# Designing an antibody Fv against a KaiB domain-containing protein

The target was a KaiB domain-containing protein: MNDTTSEDPVPETDPDRDPNHYHLRLYVAGQTTKSLAAMTNLKRFCEEHLAGRYDIEVVDLMKNPQLAAGDQILAIPTLVRRLPSPLKRIIGDLSNTEKVLVGLDIRPRADQP

The starting Fv had heavy (H:) and light (L:) chains, each numbered sequentially: VH: QVQLQESGPGLVKPSETLSLTCTVSGFSVSGNDWHWVRQAPGKGLEWLGVINYSLITSYNTPFTSRLTISVDTSKNQFSLKLSSVTAADTAVYYCARAVLRRFLHWGQGTLVTVSS VL: EIVLTQSPDFQSVTPKEKVTITCRASQSVFFMLHWYQQKPDQSPKLLIKHADVLESGIPSRFSGSGSGTDFTLTINSLEAEDAATYYCQQGLEYPLTFGQGTKLEIK

This is the structural model for those sequences.
């Protein structure tokens, strides 16, 4: 077994560490065309590939710039997989499904939903 | 299974400090976002504040000078103190766990009455 | 802060009818809008997350729709147990805010 509990500073509680449940944060800057596309693509992606096992938080950096500090955001939009650890990031509008699956290291369930 | 239970005095005198504790079972208080929400009798839900997984707090604007939320990891609890209470602070107080600013787990609520 | 306004405040409905409750945000919350059910003398319970995603264990007669500023909770074929107060809540920014609530009673 590895260090899924690698003491990443964004911890989970011990009983609820579900390696098949994904906590995702999408950083946007207002309602630009690229940010809206990213939001649309993210929601569709999650329903297609992660149904029943995802949670999304949207952070609008025009309104809450302080929320970017812990994730070292360099470009907008950026999708961050915060859980399971470790952090993974994808920059862009998330239009390429395979890049998102690979970039976030998303595993299919052992079988179909 | 996660359980949250509020405890504390049900009656508080005006101008005193309302103090409540939320005991967390089946789940570690560490590494989570813990909130307090209240509901005046017959009224809607009002968010009071949070202490997040990094122990940073954020309080709703009317409460910034009166509210303190803290965590006690040794007792697996988090708490609320609301100073200088008036009759307007009479409410059912809920502790809650949020995931990404969405409330998944709620305590059963405790009524606190502010009266002479 | 973001104000959420629900409509109606109160609705008395017949079982098996369709019920629609709206929530309007004072500014865009994208899809960061959640719905809760609160039965008398009980804690709130999450029904719908992310505007339109049904929470696990919630009956399929519940559904949500909308994005941006205008959102709708729908109950298809209302059951007696659905008598409750329903709240929307935005999760985009602090302070977190709730709508004022919509009380449903069963005739």
């Amino acid at each position: 077994m590895n260090d899924t509990t690698s003491e990443d500073p964004v911890p989970e509680t011990d009983p609820d560490r579900d390696p098949n449940h994904y906590h995702l944060r999408l950083y946007v800057a207002g309602q630009t065309t690229k940010s809206l596309a990213a939001m649309t693509n993210l929601k569709r992606f999650c329903e297609e590939h992660l149904a029943g096992r995802y949670d999304i938080e949207v952070v609008d950096l025009m309104k809450n710039p302080q929320l970017a500090a812990g994730d070292q955001i360099l470009a907008i939009p950026t999708l961050v997989r915060r859980l399971p650890s470790p952090l993974k990031r994808i920059i862009g509008d998330l239009s390429n499904t395979e890049k998102v699956l690979v970039g976030l290291d998303i595993r299919p369930r052992a079988d179909q939903p | 299974q996660v359980q949250l239970q509020e405890s504390g005095p049900g009656l508080v005198k005006p101008s005193e400090t309302l103090s409540l504790t939320c005991t967390v079972s089946g789940f570690s208080v560490s590494g989570n976002d813990w909130h307090w929400v209240r509901q005046a009798p017959g009224k809607g839900l009002e968010w009071l504040g949070v202490i997040n997984y990094s122990l940073i707090t954020s309080y709703n604007t009317p409460f910034t000078s009166r509210l303190t939320i803290s965590v006690d990891t040794s007792k697996n609890q988090f708490s609320l103190k609301l100073s200088s209470v008036t009759a307007a602070d009479t409410a059912v107080y809920y502790c809650a766990r949020a995931v990404l600013r969405r409330f998944l787990h709620w305590g059963q609520g405790t009524l606190v009455t502010v009266s002479s | 802060e973001i104000v959420l306004t629900q409509s109606p405040d109160f609705q008395s409905v017949t079982p098996k009818e369709k019920v629609t409750i709206t929530c309007r945000a004072s500014q865009s919350v994208f899809f960061m809008l959640h719905w809760y059910q609160q039965k008398p003398d009980q804690s709130p319970k999450l029904l719908i997350k992310h505007a339109d995603v049904l929470e696990s264990g919630i009956p399929s007669r519940f559904s949500g729709s909308g994005s941006g500023t205008d959102f709708t909770l729908t109950i298809n074929s209302l059951e007696a147990e659905d008598a409750a107060t329903y709240y929307c809540q935005q999760g985009l920014e602090y302070p977190l805010t709730f709508g004022q609530g919509t009380k449903l009673e069963i005739k």

Every structure was modeled and every binding outcome predicted from the modeled interface; nothing was measured.

## Step 1: H:S28A + H:R97L

These substitutions lay in CDR-H1 and CDR-H3. The starting Fv had no reliable pose, so its contacts were unknown. The variant ranked about level and was not kept. Neither new residue touched the target consistently.

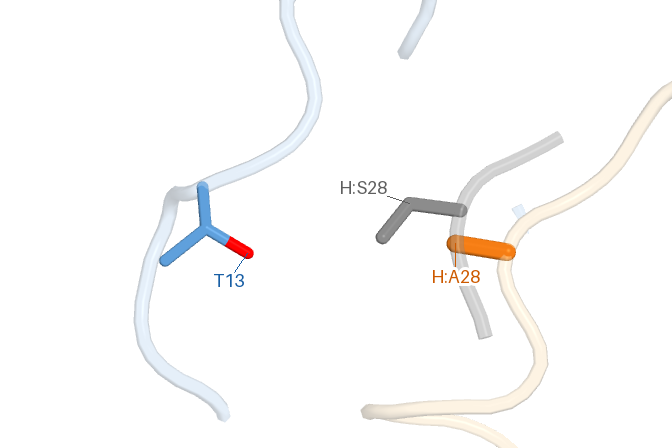
H:S28A is shown near target T13, with the old side chain gray, the new one orange and the target blue. These views use one predicted model apiece and draw its polar contacts as dashes; the description keeps to bonds found in a majority of the models.

## Step 2: H:S28V + L:F31D

Valine entered CDR-H1 and aspartate replaced a CDR-L1 aromatic, both at positions with unknown contacts. The pair was predicted to impair binding. Its pose was also uncertain, leaving the cause unresolved.

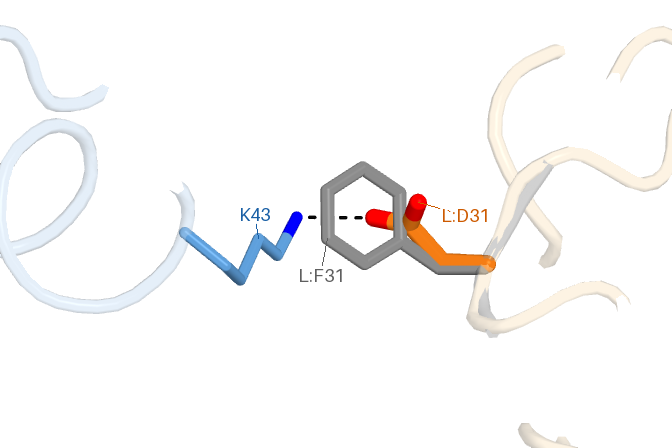
L:F31D is shown near target K43, with the old binder laid onto the new pose.

## Step 3: L:M32L

A CDR-L1 methionine with no established partners became leucine. Predicted binding was essentially unchanged, and the start remained the incumbent. This conservative hydrophobic exchange did not settle the pose.

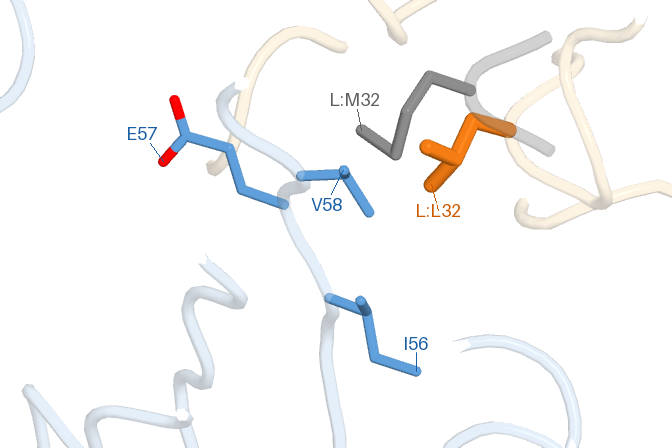
L:M32L appears with target I56, E57 and V58.

## Step 4: L:V53H

Histidine replaced a CDR-L2 valine whose contacts were likewise unknown. The variant ranked lower. Without a dependable pose, no contact could explain why.

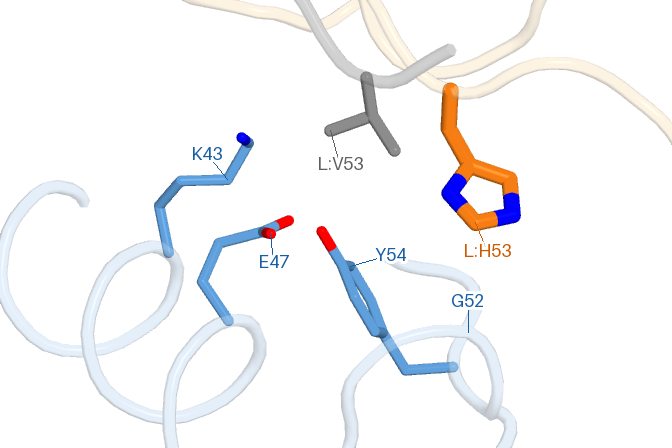
L:V53H appears with target K43, E47, G52 and Y54.

## Step 5: H:L55G + H:R102K

Still on the unplaced starting Fv, CDR-H2 lost a leucine side chain and CDR-H3 exchanged arginine for lysine. The pair was predicted to improve binding and became the incumbent.

A credible pose emerged, with H:K102 lying against target D55 and forming a salt bridge to it. H:G55 made no stable contact, although glycine might have relaxed its loop. Either substitution could have been responsible.

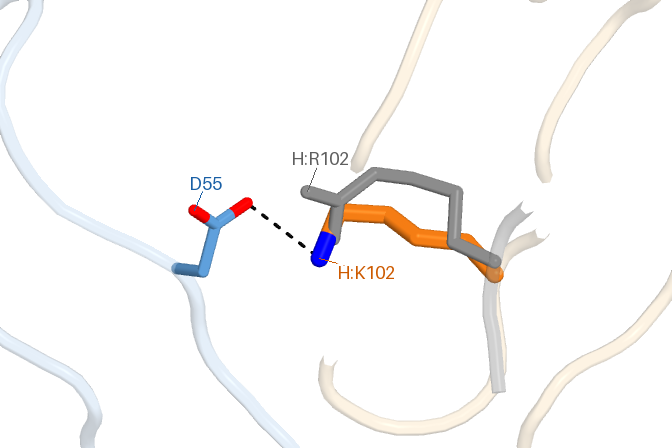
H:R102K is shown beside target D55.

## Step 6: H:N32Y + H:R97S

H:N32 in CDR-H1 had only grazed target D16, while H:R97 formed salt bridges with target D14 and D16. The variant ranked higher, and both substitutions were carried forward.

Neither new residue held a steady contact, but the Fv shifted. L:F30 settled against target V28 and V58, and L:S28 hydrogen-bonded to target Q31, while CDR-H3 lost some packing. The benefit probably came from this repositioning, which evidently made up for the lost salt bridges.

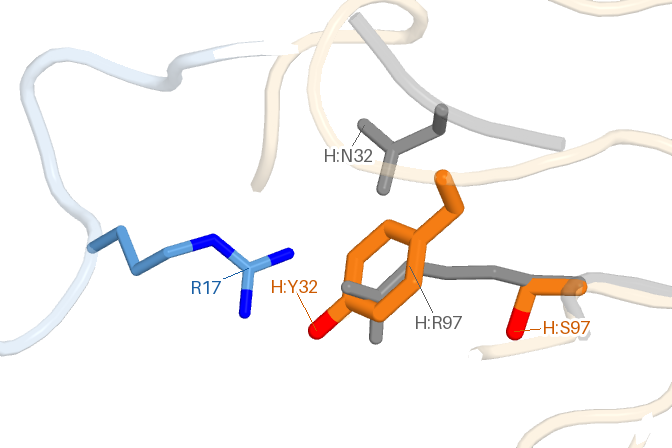
H:R97S and H:N32Y appear near target R17, with the old binder laid onto the new pose.

## Step 7: L:F30D

Aspartate replaced a CDR-L1 phenylalanine that rested against target V28, G30, Q31, M39, V58 and D60. The variant was predicted to bind far worse and could no longer be placed reliably. A small, charged side chain was probably a poor match for this largely nonpolar patch, and target D60 may have repelled it.

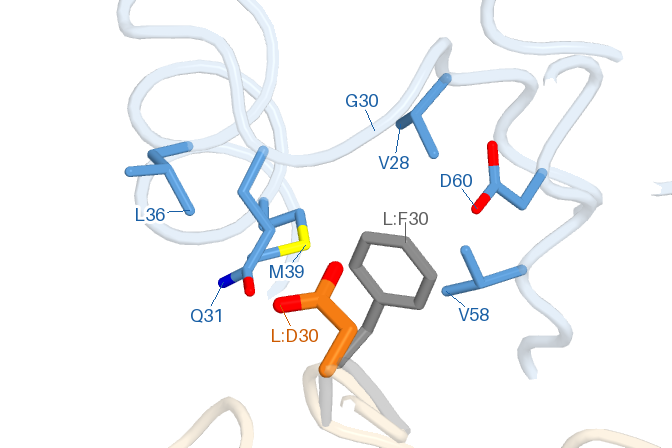
L:F30D, laid onto the earlier pose, appears among target residues including V28, Q31, M39, V58 and D60.

## Step 8: H:G55L + H:K102R

This step reversed step 5. H:G55 had no stable partner, and H:K102 paired with target D55. The reversal was computed to be unfavorable.

Arginine kept the salt bridge and leucine made no steady contact, while the pose shifted and L:H50 gained packing against target D55. These contacts did not explain the decline, but the glycine and lysine combination had now been preferred in two backgrounds.

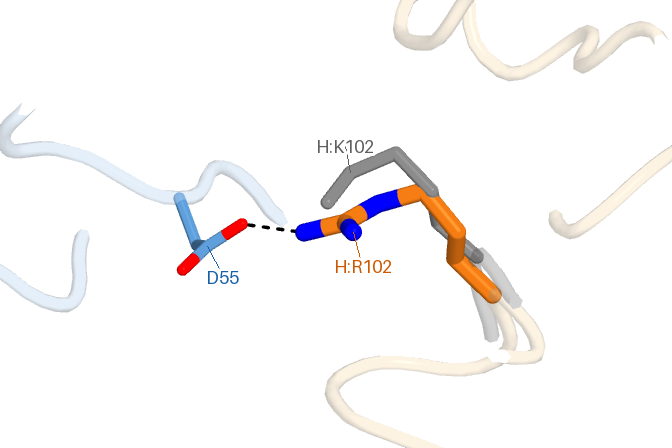
H:K102R is shown beside target D55.

## Step 9: L:H50Q

L:H50 in CDR-L2 made a backbone hydrogen bond with target K43 and leaned on target I56. With glutamine there, the design ranked far lower and lost its defined pose. Glutamine can also form hydrogen bonds, so the flat ring of histidine may have been what mattered.

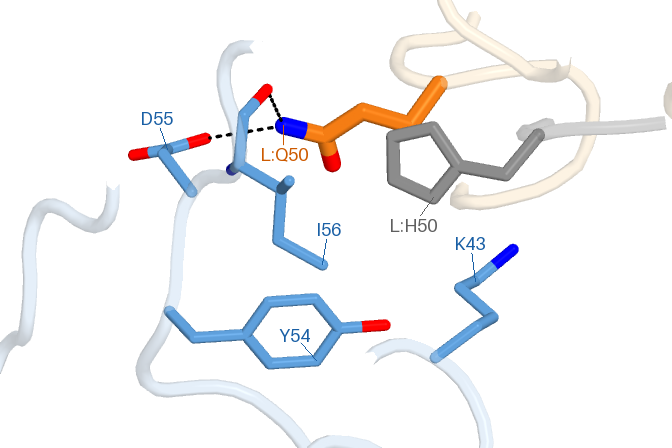
L:H50Q appears with target K43, Y54, D55 and I56.

## Step 10: H:L100P

Proline replaced a CDR-H3 leucine that lay along the target strand at D55, I56 and E57. The variant was superior by the score and became the incumbent.

H:P100 still touched target D55 and E57, and the pose moved. H:G31 gained a backbone hydrogen bond with target R82, and H:Y53 packed against the same arginine. In exchange, the light chain lost hydrogen bonds to target Q31 and K63 and packing with target V28, while H:D33 approached the like-charged target E57. Proline restricts the backbone and may have held the loop in a shape suited to this strand.

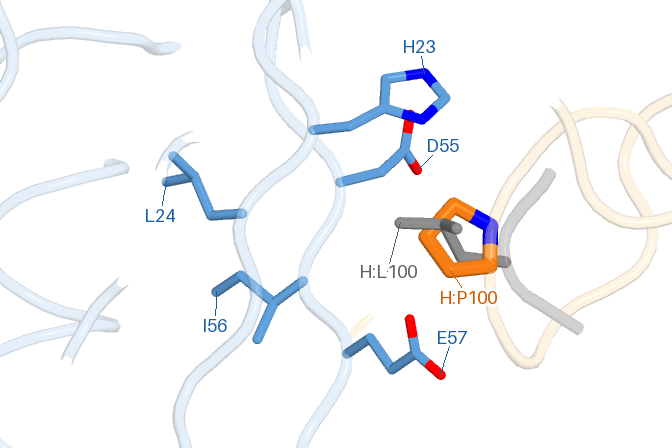
H:L100P appears with target H23, L24, D55, I56 and E57.

## Step 11: H:Y32H

In the new pose, H:Y32 sat against target H23 and L83. Histidine left predicted binding about the same and was not adopted. It packed against target D16 and hydrogen-bonded to it, apparently trading one set of contacts for another of similar worth.

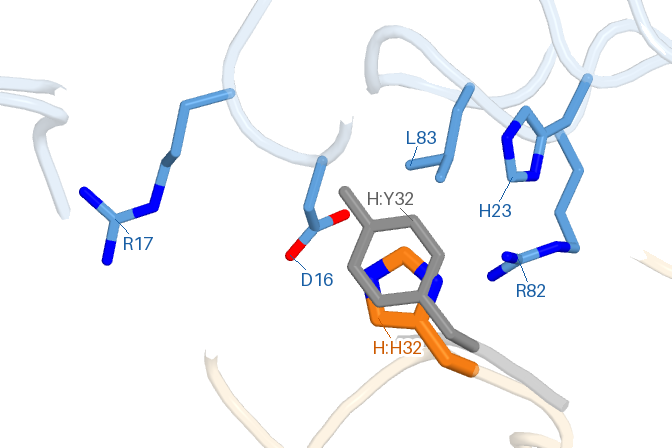
H:Y32H appears with target D16, R17, H23, R82 and L83.

## Step 12: H:Y32T + L:V53H

The same tyrosine became threonine, and histidine replaced L:V53, which brushed target K43, E47 and Y54. The pair roughly tied with the incumbent, which stayed.

H:T32 only skimmed target R82, L:H53 met target G52, and L:K49 gained a hydrogen bond to the backbone of target Y54. Either both positions were tolerant here or a gain offset a loss.

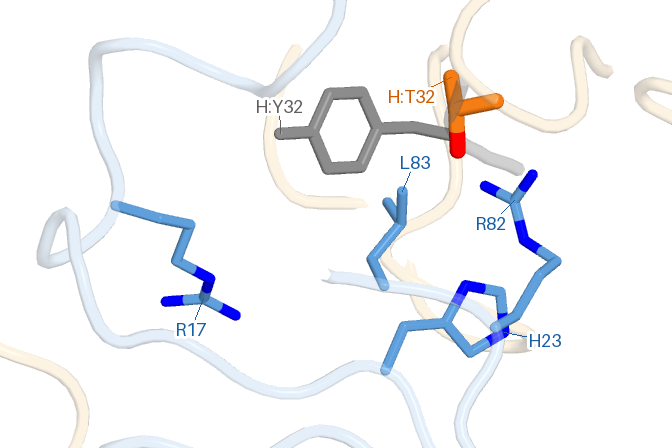
H:Y32T appears with target R17, H23, R82 and L83.

## Step 13: H:R101S + L:L92I

H:R101 in CDR-H3 packed against target E57, formed a salt bridge with it and hydrogen-bonded to the backbone of target V58. L:L92 in CDR-L3 touched that same valine. Together, the substitutions were predicted to impair binding.

Both new residues kept the packing, but serine lost both polar interactions, the likelier cause. New contacts elsewhere, including a salt bridge from H:D33 to target R25, did not compensate.

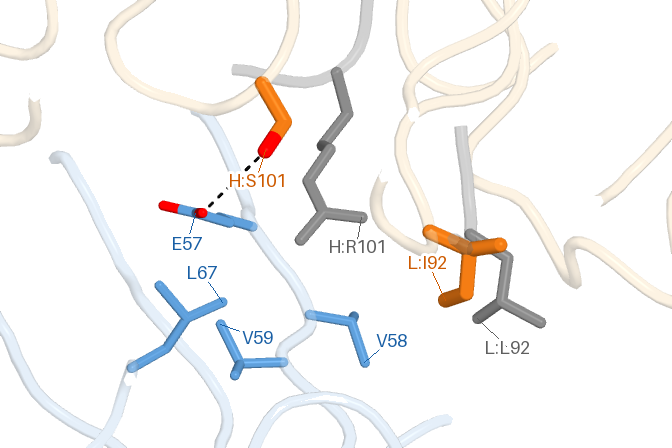
H:R101S and L:L92I appear with target E57, V58, V59 and L67.

## Step 14: H:S30N + L:L92I

L:L92I, at the contact with target V58, was now paired with a change at H:S30, a CDR-H1 residue without a steady partner. The ranking hardly moved, and the incumbent stood. H:N30 found no partner either, and L:I92 retained its contact. This pointed to H:R101S as the source of the previous decline.

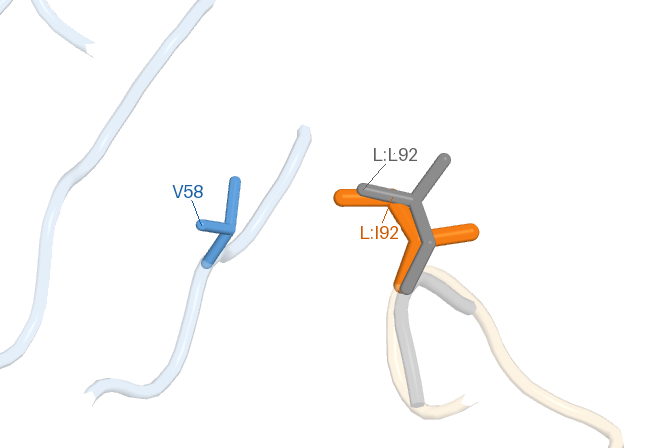
L:L92I is shown beside target V58.

## Step 15: H:K102S + L:E93I

H:K102 formed a salt bridge with target D55, while L:E93 in CDR-L3 both packed and paired with target K63. The variant was far inferior by the score.

Neither replacement held a contact, and H:I56 parted from target L67, although H:P100 gained target I56. Losing two complementary charge pairs probably drove the fall, but their shares could not be separated.

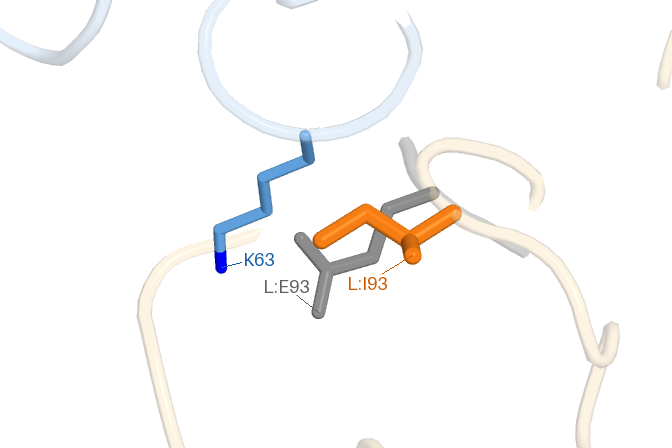
L:E93I is shown beside target K63.

## Step 16: H:R101I

Isoleucine replaced the arginine that engaged target E57 and the backbone of target V58. This single substitution was computed to be strongly unfavorable.

H:I101 still lay against target E57 but offered neither a charge nor a side-chain hydrogen bond. L:H50 also lost its bond to target K43. As with serine, gains elsewhere fell short, suggesting that packing alone was insufficient here.

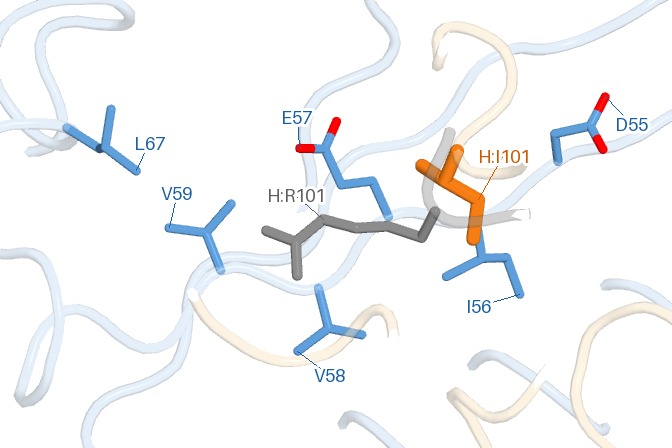
H:R101I appears with target D55 through V59 and L67.

## Step 17: H:Y32N + H:K102P

H:Y32, against target H23 and L83, reverted to asparagine, and proline replaced the lysine paired with target D55. The design was predicted to bind worse.

Neither new residue kept a stable contact. The pose shifted, and H:R101 moved toward target D55, giving up its polar bonds to target E57 and V58. Since position H:32 had tolerated other changes, proline was the likelier cause, perhaps through both lost charge and altered loop shape.

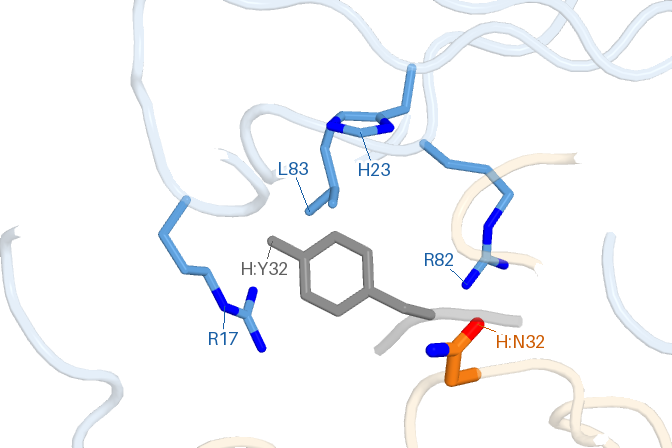
H:Y32N appears with target R17, H23, R82 and L83.

## Step 18: H:R101Y

Tyrosine took the place of the arginine bonded to target E57 and V58. The variant ranked far lower.

In a shifted pose, the ring lay against target H21, H23 and D55. The H:K102 salt bridge and the L:H50 hydrogen bond both disappeared. Small polar, aliphatic and aromatic replacements had all fallen short, implying that arginine's charge and reach mattered.

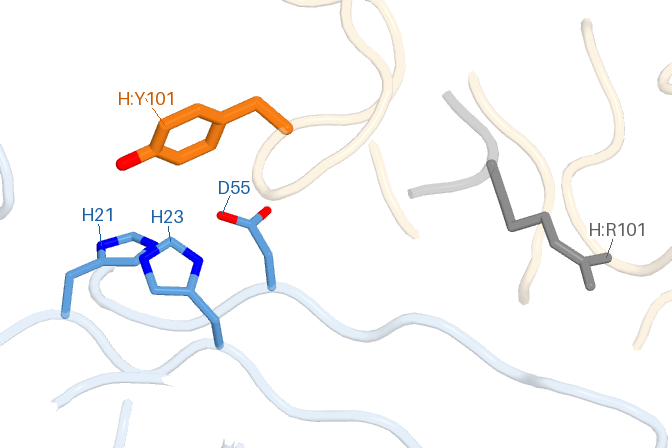
H:R101Y appears with target H21, H23 and D55, with the old binder laid onto the new pose.

## The final design

The best design came from step 10 and carried H:N32Y + H:L55G + H:R97S + H:L100P + H:R102K. It was predicted to bind far better than the start, with a confidently modeled interface.

Its sequence was: VH: QVQLQESGPGLVKPSETLSLTCTVSGFSVSGYDWHWVRQAPGKGLEWLGVINYSGITSYNTPFTSRLTISVDTSKNQFSLKLSSVTAADTAVYYCASAVPRKFLHWGQGTLVTVSS VL: EIVLTQSPDFQSVTPKEKVTITCRASQSVFFMLHWYQQKPDQSPKLLIKHADVLESGIPSRFSGSGSGTDFTLTINSLEAEDAATYYCQQGLEYPLTFGQGTKLEIK

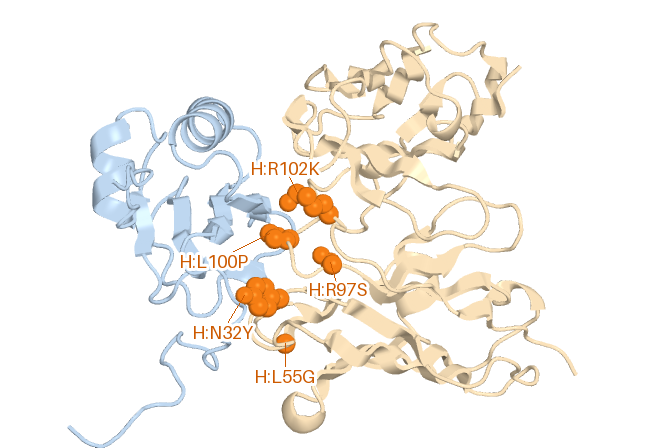
The final complex shows the target in pale blue, the binder in pale orange and the side chains that differ from the start as orange spheres.

## What the target wanted

The predictions favored a CDR-H3 that matched the target's acidic strand: proline at H:100, arginine at H:101 for target E57 and the V58 backbone, and probably lysine at H:102 for target D55.

On the light chain, they favored rings: L:F30 against target Q31, L36 and M39, and L:H50 against target K43, Y54 and D55. L:F31, L:M32 and L:L92 added hydrophobic packing around target I56 and V58. The acidic L:D52 and L:E93 paired with target K43 and K63, respectively, although neither was tested alone.

Positions H:30, H:32 and L:92 appeared to tolerate the changes tried. The predictions argued against an acid at L:30, glutamine at L:50, an uncharged residue at H:101, and removing the H:K102 and L:E93 salt bridges together.